Designing a helical minibinder for a Euzebyales PAS domain

The target is a PAS domain-containing protein from Euzebyales, possibly just one domain of it: MRSPRRGVGPRPLSLHERKMMSGASRPDGGGTAVVIVDRRWKVTHVSPRFTELLGWPPELVSGRSLADLAHPDDQGGFQAALHELDLLGFASLDCRVCHHTGGWWRLAGTMTGHQQLMTLLCEVQPQD

The starting binder has 66 residues: RRELRRRLERQVAARRPVFRRNFQMKAEARYRAGEISAEEAREIVERKMRILDEFWAADIERKVAQ

Co-folded model of the target and the binder:
Amino acid sequence: MRSPRRGVGPRPLSLHERKMMSGASRPDGGGTAVVIVDRRWKVTHVSPRFTELLGWPPELVSGRSLADLAHPDDQGGFQAALHELDLLGFASLDCRVCHHTGGWWRLAGTMTGHQQLMTLLCEVQPQD
Amino acid sequence: RRELRRRLERQVAARRPVFRRNFQMKAEARYRAGEISAEEAREIVERKMRILDEFWAADIERKVAQ
Repeated sequence: MRSPRRGVGPRPLSLHERKMMSGASRPDGGGTAVVIVDRRWKVTHVSPRFTELLGWPPELVSGRSLADLAHPDDQGGFQAALHELDLLGFASLDCRVCHHTGGWWRLAGTMTGHQQLMTLLCEVQPQD
Repeated sequence: RRELRRRLERQVAARRPVFRRNFQMKAEARYRAGEISAEEAREIVERKMRILDEFWAADIERKVAQ
């Protein structure tokens, strides 16, 4: 009888596993980004990982609406997120956004806001 | 300038627990679904909080410098 369990022996996580958990470059090409937007979704600041993952230089994305970069079929999620934020003080956003050179990438995350600005921490990965 | 920094820090402090709770809830759900270990769940939350803290610190410094 052979039951190959993915049992973790006494050994620590491999270098690969630690990199996956740390949020560095992942095997799927994704990563973690942070974005600050206003209530019209205009981008005011992005983390360096946002640019690395989605290809948008900060100077080309600053002032643009994050919703305008998103897939037309995902627009309802932006309105729902503002409503949820107003009711609960936090919201989720899960949408497809256009990479600077083309193609759709999934952006899924949590946002909170204070006054006029919202901070969004999101996982970003290629959509295929 | 010092007063602005303190105000921005208070705003971050008010938001930080909301993010942590949300990250913890999502990681726990993945753990219960068998997708990650308990250790992985803790590491995911700490990684996200570290990323946010570093981002907020840089954002505060940028705003104070203006």

The site is a set of strands and adjoining loops. The binder's first helix lies mainly along target Thr110 to Gly113, near Phe90 and Ser92. Its second helix crosses target Thr32, Val34, Ile36 and His45, and both helices reach target Thr119 and Leu121.

All structures here, and all verdicts on whether binding strengthens, weakens or holds, come from computation rather than measurement. Each step makes substitutions in the incumbent, the best binder so far, and is compared with it.

Step 1. What does Ile51Asp do in the second helix? Prediction: Affinity falls sharply, and the starting design remains the incumbent. Ile51 rests against target Thr32, whereas the aspartate variant has no reliable docked position. A carboxylate is costly to remove from water, so it is probably a poor replacement for a hydrocarbon side chain at this contact.

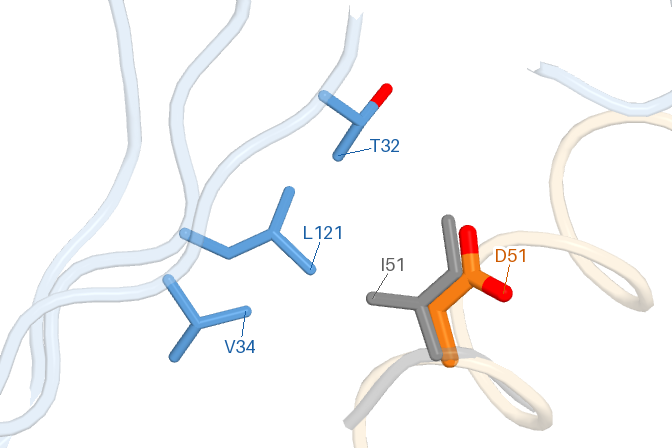
Ile51Asp near target Thr32, Val34 and Leu121, overlaid on the incumbent's pose, with the old side chain gray, the new one orange and target residues blue. The close-ups each come from a single predicted structure, whose polar contacts are dashed; some don't hold up in repeat predictions, and the text doesn't count them.

Step 2. How does Phe19Ile fare in the first helix? Prediction: It is highly damaging and is discarded. Phe19 covers target Thr110, Met111, Thr112 and Thr119, and with isoleucine no convincing complex emerges. Both residues are hydrophobic, which suggests that this patch needs the breadth and reach of the flat ring.

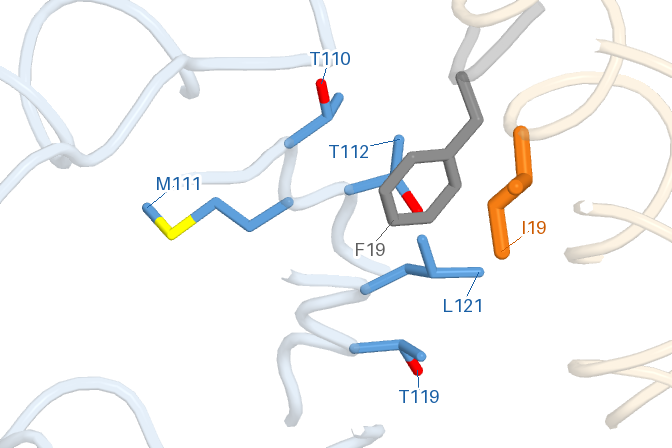
Phe19Ile with target Thr110, Met111, Thr112, Thr119 and Leu121.

Step 3. What follows from Arg62Leu, near the end of the second helix? Prediction: Affinity drops steeply, so arginine stays. Arg62 lies against target His45 and hydrogen-bonds to it, while the leucine variant cannot be placed with confidence. Leucine's side chain cannot make that bond, which may matter in this version of the binder.

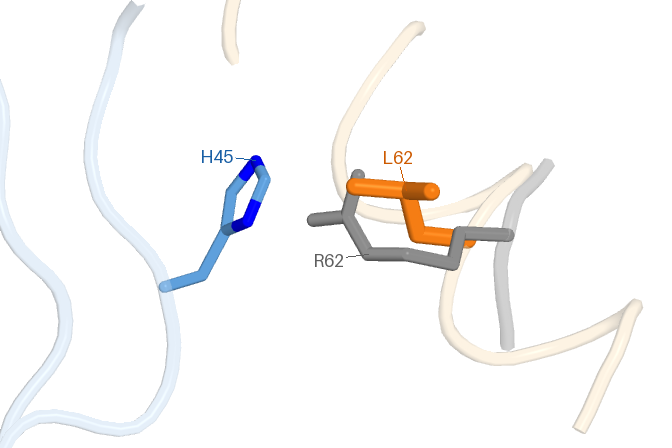
Arg62Leu beside target His45, overlaid on the incumbent's pose.

Step 4. What is the effect of Phe55Tyr, which adds one hydroxyl? Prediction: It is very harmful in this design and is not kept. Phe55 sits among target Val34, Ile36, His45 and Ser47, and the tyrosine variant finds no dependable binding mode. The hydroxyl may be hard to accommodate as the helix currently sits, though the contacts do not establish this.

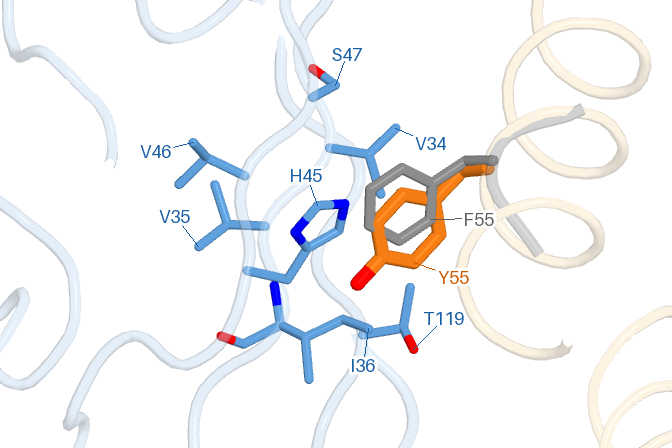
Phe55Tyr overlaid on the incumbent's pose, near target Val34, Ile36, His45 and Ser47.

Step 5. What happens with Arg15Lys + Ile51Phe, one substitution in each helix? Prediction: The pair is expected to hurt badly, and both are dropped. In the incumbent, Arg15 touches target Gly113 and Ile51 touches target Thr32; the variant's placement is uncertain. Lysine shortens one side chain and phenylalanine enlarges the other, but neither can be blamed alone.

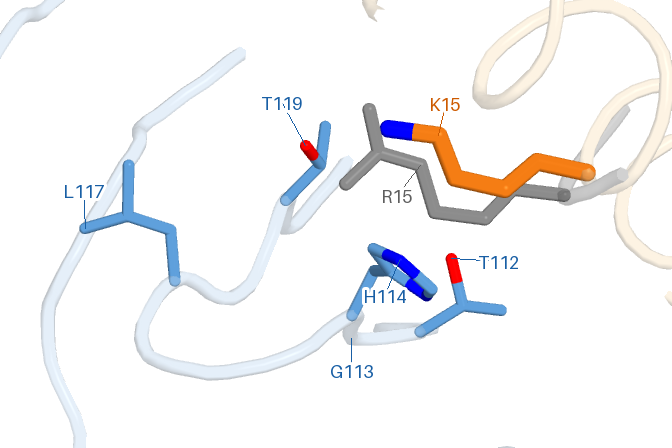
Arg15Lys near target Thr112, Gly113, His114 and Leu117, overlaid on the incumbent's pose.

Step 6. How does the binder respond to Lys26Tyr in the first helix? Prediction: The substitution is strongly deleterious and is rejected. Lys26 hydrogen-bonds to target Ser92 and Thr110, and the variant yields no trustworthy complex. A large, rigid tyrosine may fit poorly beside these small polar residues, where a flexible lysine can adjust.

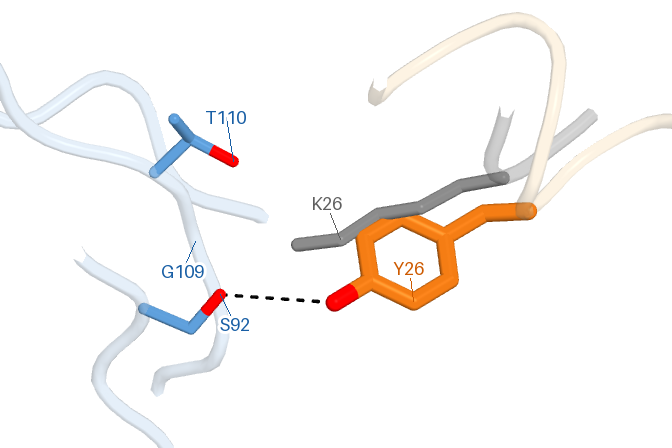
Lys26Tyr with target Ser92, Gly109 and Thr110.

Step 7. What does Asp59Tyr do in the second helix? Prediction: Affinity rises, and this variant becomes the incumbent. Asp59 only grazes target Ile36 and His45, while Tyr59 packs against both. The ring probably offers the isoleucine and the imidazole a better partner than a short, charged side chain does. One turn from binder Phe55, it extends the aromatic face of the helix.

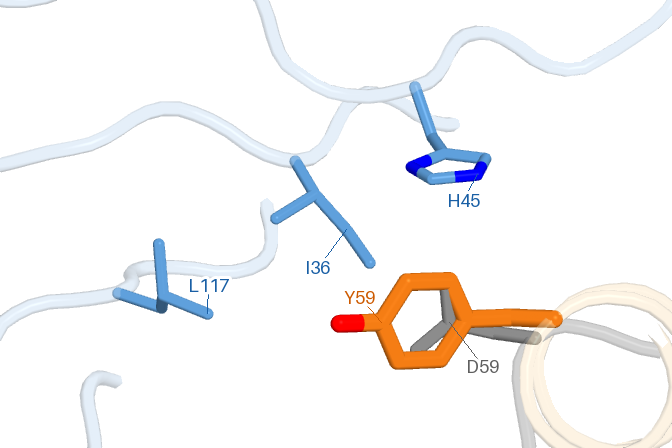
Asp59Tyr with target Ile36, His45 and Leu117.

Step 8. What comes of Glu40Leu, early in the second helix? Prediction: It is neutral and is not carried forward. Glu40 has no persistent contact in the incumbent, whereas Leu40 meets target Leu13, Glu17 and Met21. Binder Glu43 and Arg47 also gain contact with target Met21, and Arg47 hydrogen-bonds to the backbone of target Met20. These additions lie near the target's N-terminus, outside the main site, and may be too loosely held to count.

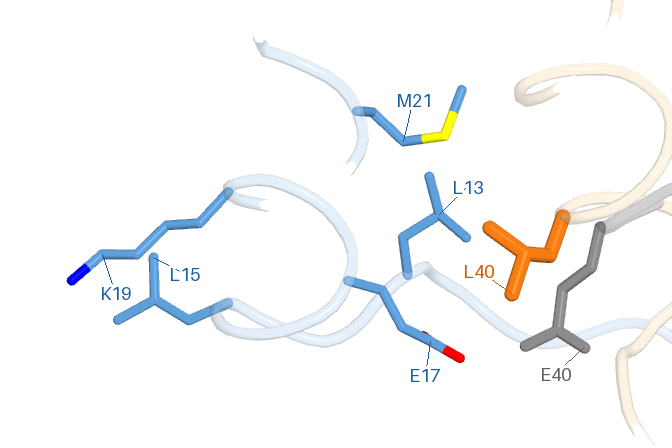
Glu40Leu with target Leu13, Glu17 and Met21.

Step 9. How does Lys48Val fare in the middle of the second helix? Prediction: Affinity falls a long way, so lysine is retained. Lys48 lies against target Leu121 and forms a salt bridge with target Glu123. With valine, the complex is no longer well defined. Valine lacks both the reach and the charge, and it favors helices less, so several causes are plausible.

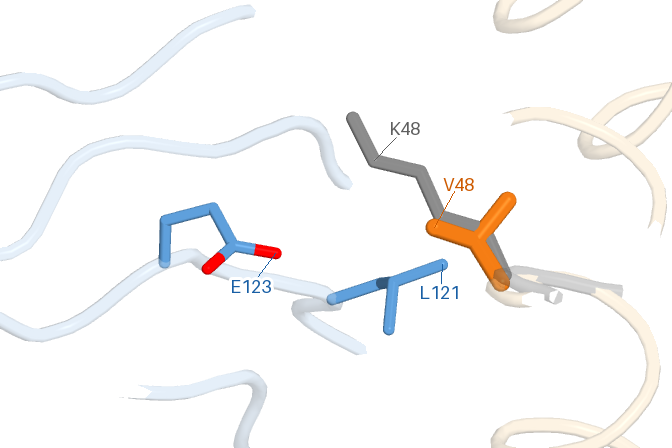
Lys48Val with target Leu121 and Glu123.

Step 10. What is the effect of Arg15Asn in the first helix? Prediction: It is advantageous and joins Tyr59 in a new incumbent. Arg15 hydrogen-bonds to the backbone of target Gly113, while Asn15 bonds to the backbone of target Leu117. Binder Gln11 and Tyr59 now also pack against that leucine, suggesting that the shorter side chain lets this target loop settle closer. The salt bridge from binder Lys48 to target Glu123 disappears, so it seems dispensable here.

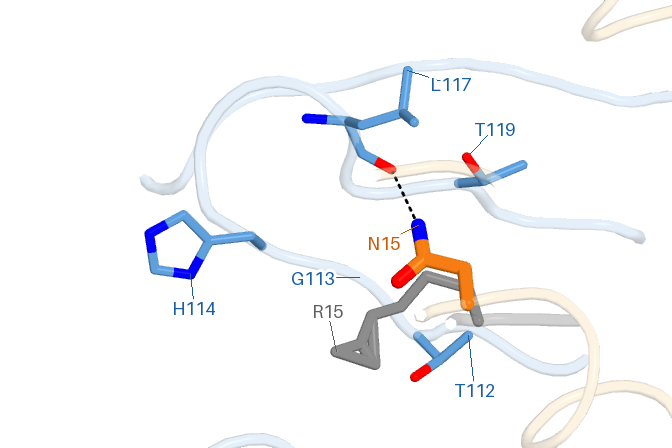
Arg15Asn with target Gly113, His114 and Leu117.

Step 11. What happens with Arg7Tyr + Phe55Tyr? Prediction: The pair is tolerated, with no clear gain, and the incumbent stands. Arg7 hardly reaches target Gln116, whereas Tyr7 rests on it and hydrogen-bonds to target Gln115. Tyr55 keeps the contacts of Phe55 with target Val34, Ile36, His45 and Ser47 and adds a hydrogen bond to His45, but loses target Val35 and Val46. Binder Leu52 gains contact with target Val34. The contrast with step 4 could come from Tyr7 or from the substitutions adopted since, so the cost of Tyr55 appears to depend on context.

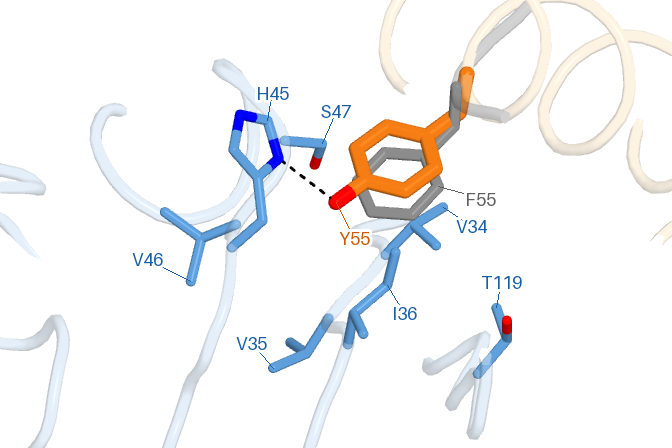
Phe55Tyr with target Val34, Val35, Ile36, His45, Val46 and Ser47.

Step 12. What does Arg62Asn do? Prediction: It is harmless but brings no advantage, and arginine stays. By now Arg62 only brushes target His45, and Asn62 makes no lasting contact. With binder Tyr59 against that histidine, position 62 may matter less than it did in step 3. The replacement also differs, however, so the two steps are not a clean comparison.

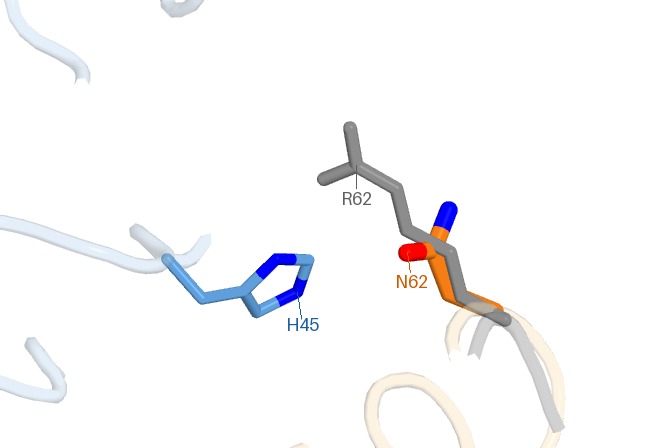
Arg62Asn beside target His45.

Step 13. How does Val18Thr fare in the first helix? Prediction: Affinity is about unchanged, and valine is kept. Val18 touches target Thr112, and Thr18 touches both that residue and target Phe90. Threonine has nearly the shape of valine, which probably preserves the fit despite the added hydroxyl.

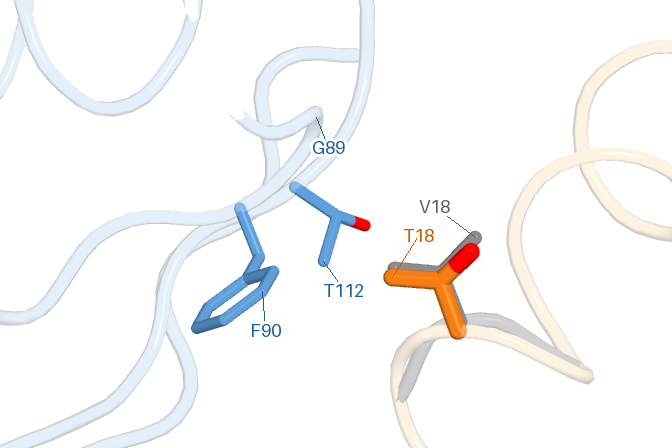
Val18Thr with target Gly89, Phe90 and Thr112.

Step 14. What follows from Leu52Glu in the second helix? Prediction: It is severely damaging and is set aside. Leu52 packs against target Leu121, and the glutamate variant has no credible docked arrangement. The likely cause is a negative charge placed in a contact between two hydrocarbon side chains, echoing Ile51Asp next door.

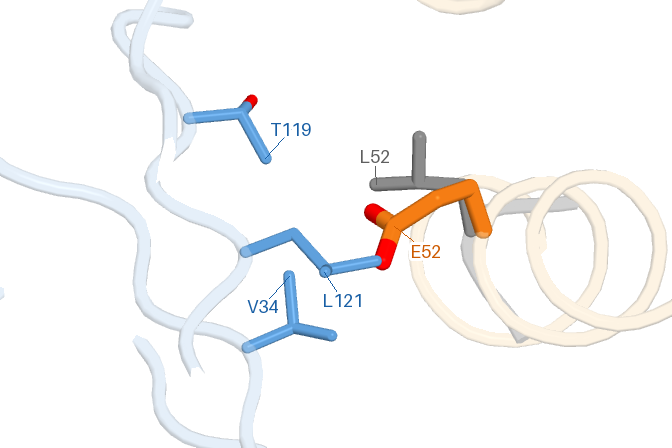
Leu52Glu overlaid on the incumbent's pose, near target Val34, Thr119 and Leu121.

Step 15. What is the effect of Arg1Asn + Asn22Val? Prediction: Together they are beneficial, and both enter the incumbent. Binder position 1 has no stable target contact before or after. In the first helix, Asn22 touches and hydrogen-bonds to target Thr110, while Val22 gives up the bond and packs against both Thr110 and target Phe90. That nonpolar contact is a plausible source of the gain, but neither substitution is tested alone, so the credit belongs to the pair.

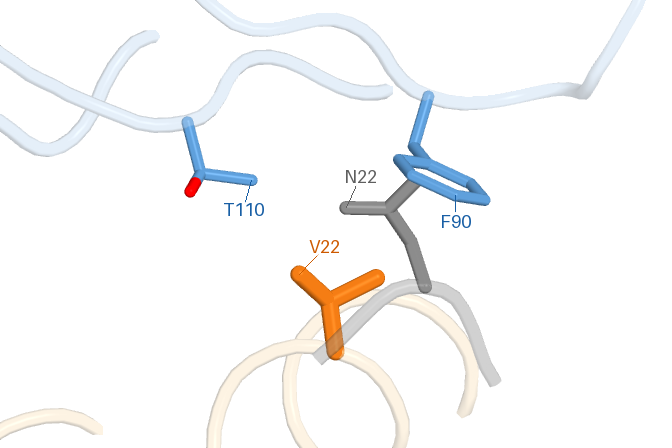
Asn22Val with target Phe90 and Thr110.

Step 16. How does the binder respond to Phe55Lys? Prediction: Affinity falls heavily, and phenylalanine remains. Phe55 spans target Val34, Val35, Ile36, His45, Val46 and Ser47, whereas the lysine variant cannot be docked reliably. A thin, charged chain probably cannot replace a ring on this broad, largely nonpolar patch.

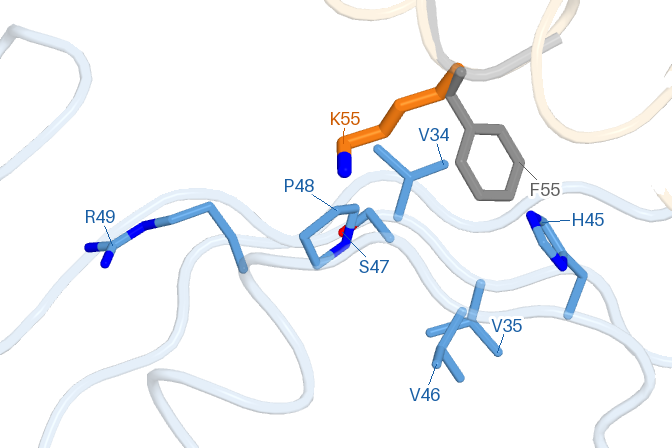
Phe55Lys overlaid on the incumbent's pose, near target Val34, Val35, His45, Val46 and Ser47.

Step 17. What comes of Lys26His? Prediction: It is neutral, leaving the incumbent in place. Lys26 hydrogen-bonds to target Ser92, while His26 makes only glancing contact with target Thr110. The bond thus seems unnecessary in this design. The loss in step 6 may instead reflect tyrosine's greater bulk or that earlier binder's different interface.

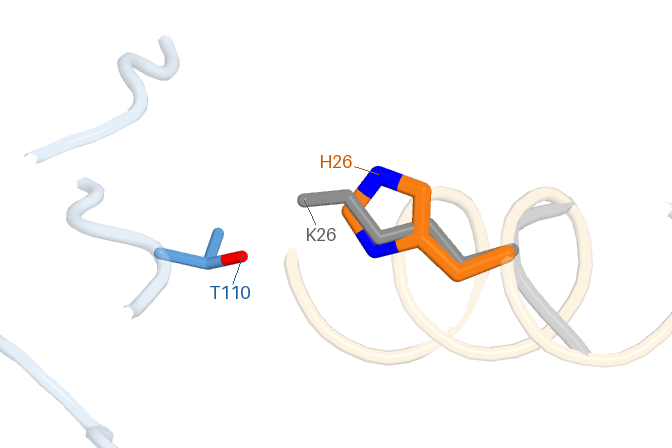
Lys26His beside target Thr110, with the incumbent overlaid on the variant's pose.

The best design is the incumbent from step 15, carrying Arg1Asn + Arg15Asn + Asn22Val + Asp59Tyr. It is predicted to bind far better than the starting design, and its interface is modelled with confidence.

Its sequence is: NRELRRRLERQVAANRPVFRRVFQMKAEARYRAGEISAEEAREIVERKMRILDEFWAAYIERKVAQ

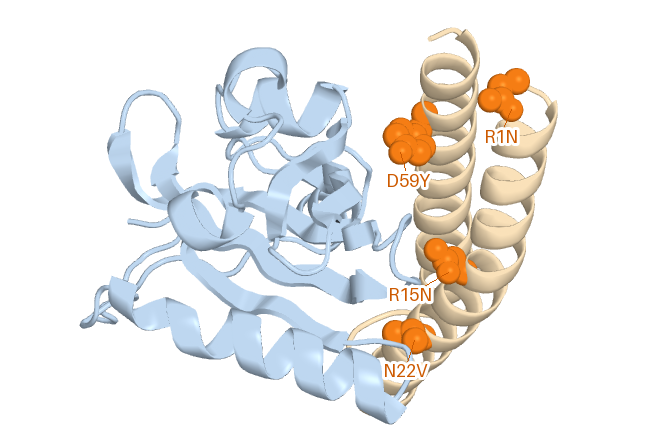
The final complex, with the target pale blue, the binder pale orange and side chains that differ from the start as orange spheres.

What does this target want from a binder? The predictions favor a nonpolar face across its strands, built around aromatic rings. Binder Phe19 covers target Thr110 to Thr112 and Thr119, binder Phe55 covers target Val34 to Ile36 and His45 to Ser47, and binder Tyr59 meets target Ile36, His45 and Leu117. They also favor aliphatic side chains at binder positions 51 and 52, against target Thr32 and Leu121, and the long lysine at 48 over valine.

Around that core, the predictions favor a short amide at binder position 15, bonded to the backbone of target Leu117. Valine at 22, against target Phe90 and Thr110, is supported only together with Asn1. Binder Phe23, Arg47 and Trp56 also contact the target but are untested. There appears to be some latitude for threonine at 18, histidine at 26, leucine at 40 and asparagine at 62.

The predictions argue against acidic residues at binder positions 51 and 52, lysine at 55 and isoleucine at 19. Tyrosine at 26 or 55 and leucine at 62 also call for caution, since each is predicted to be very harmful in the starting design. Extra contacts at the fringe do not by themselves raise predicted affinity.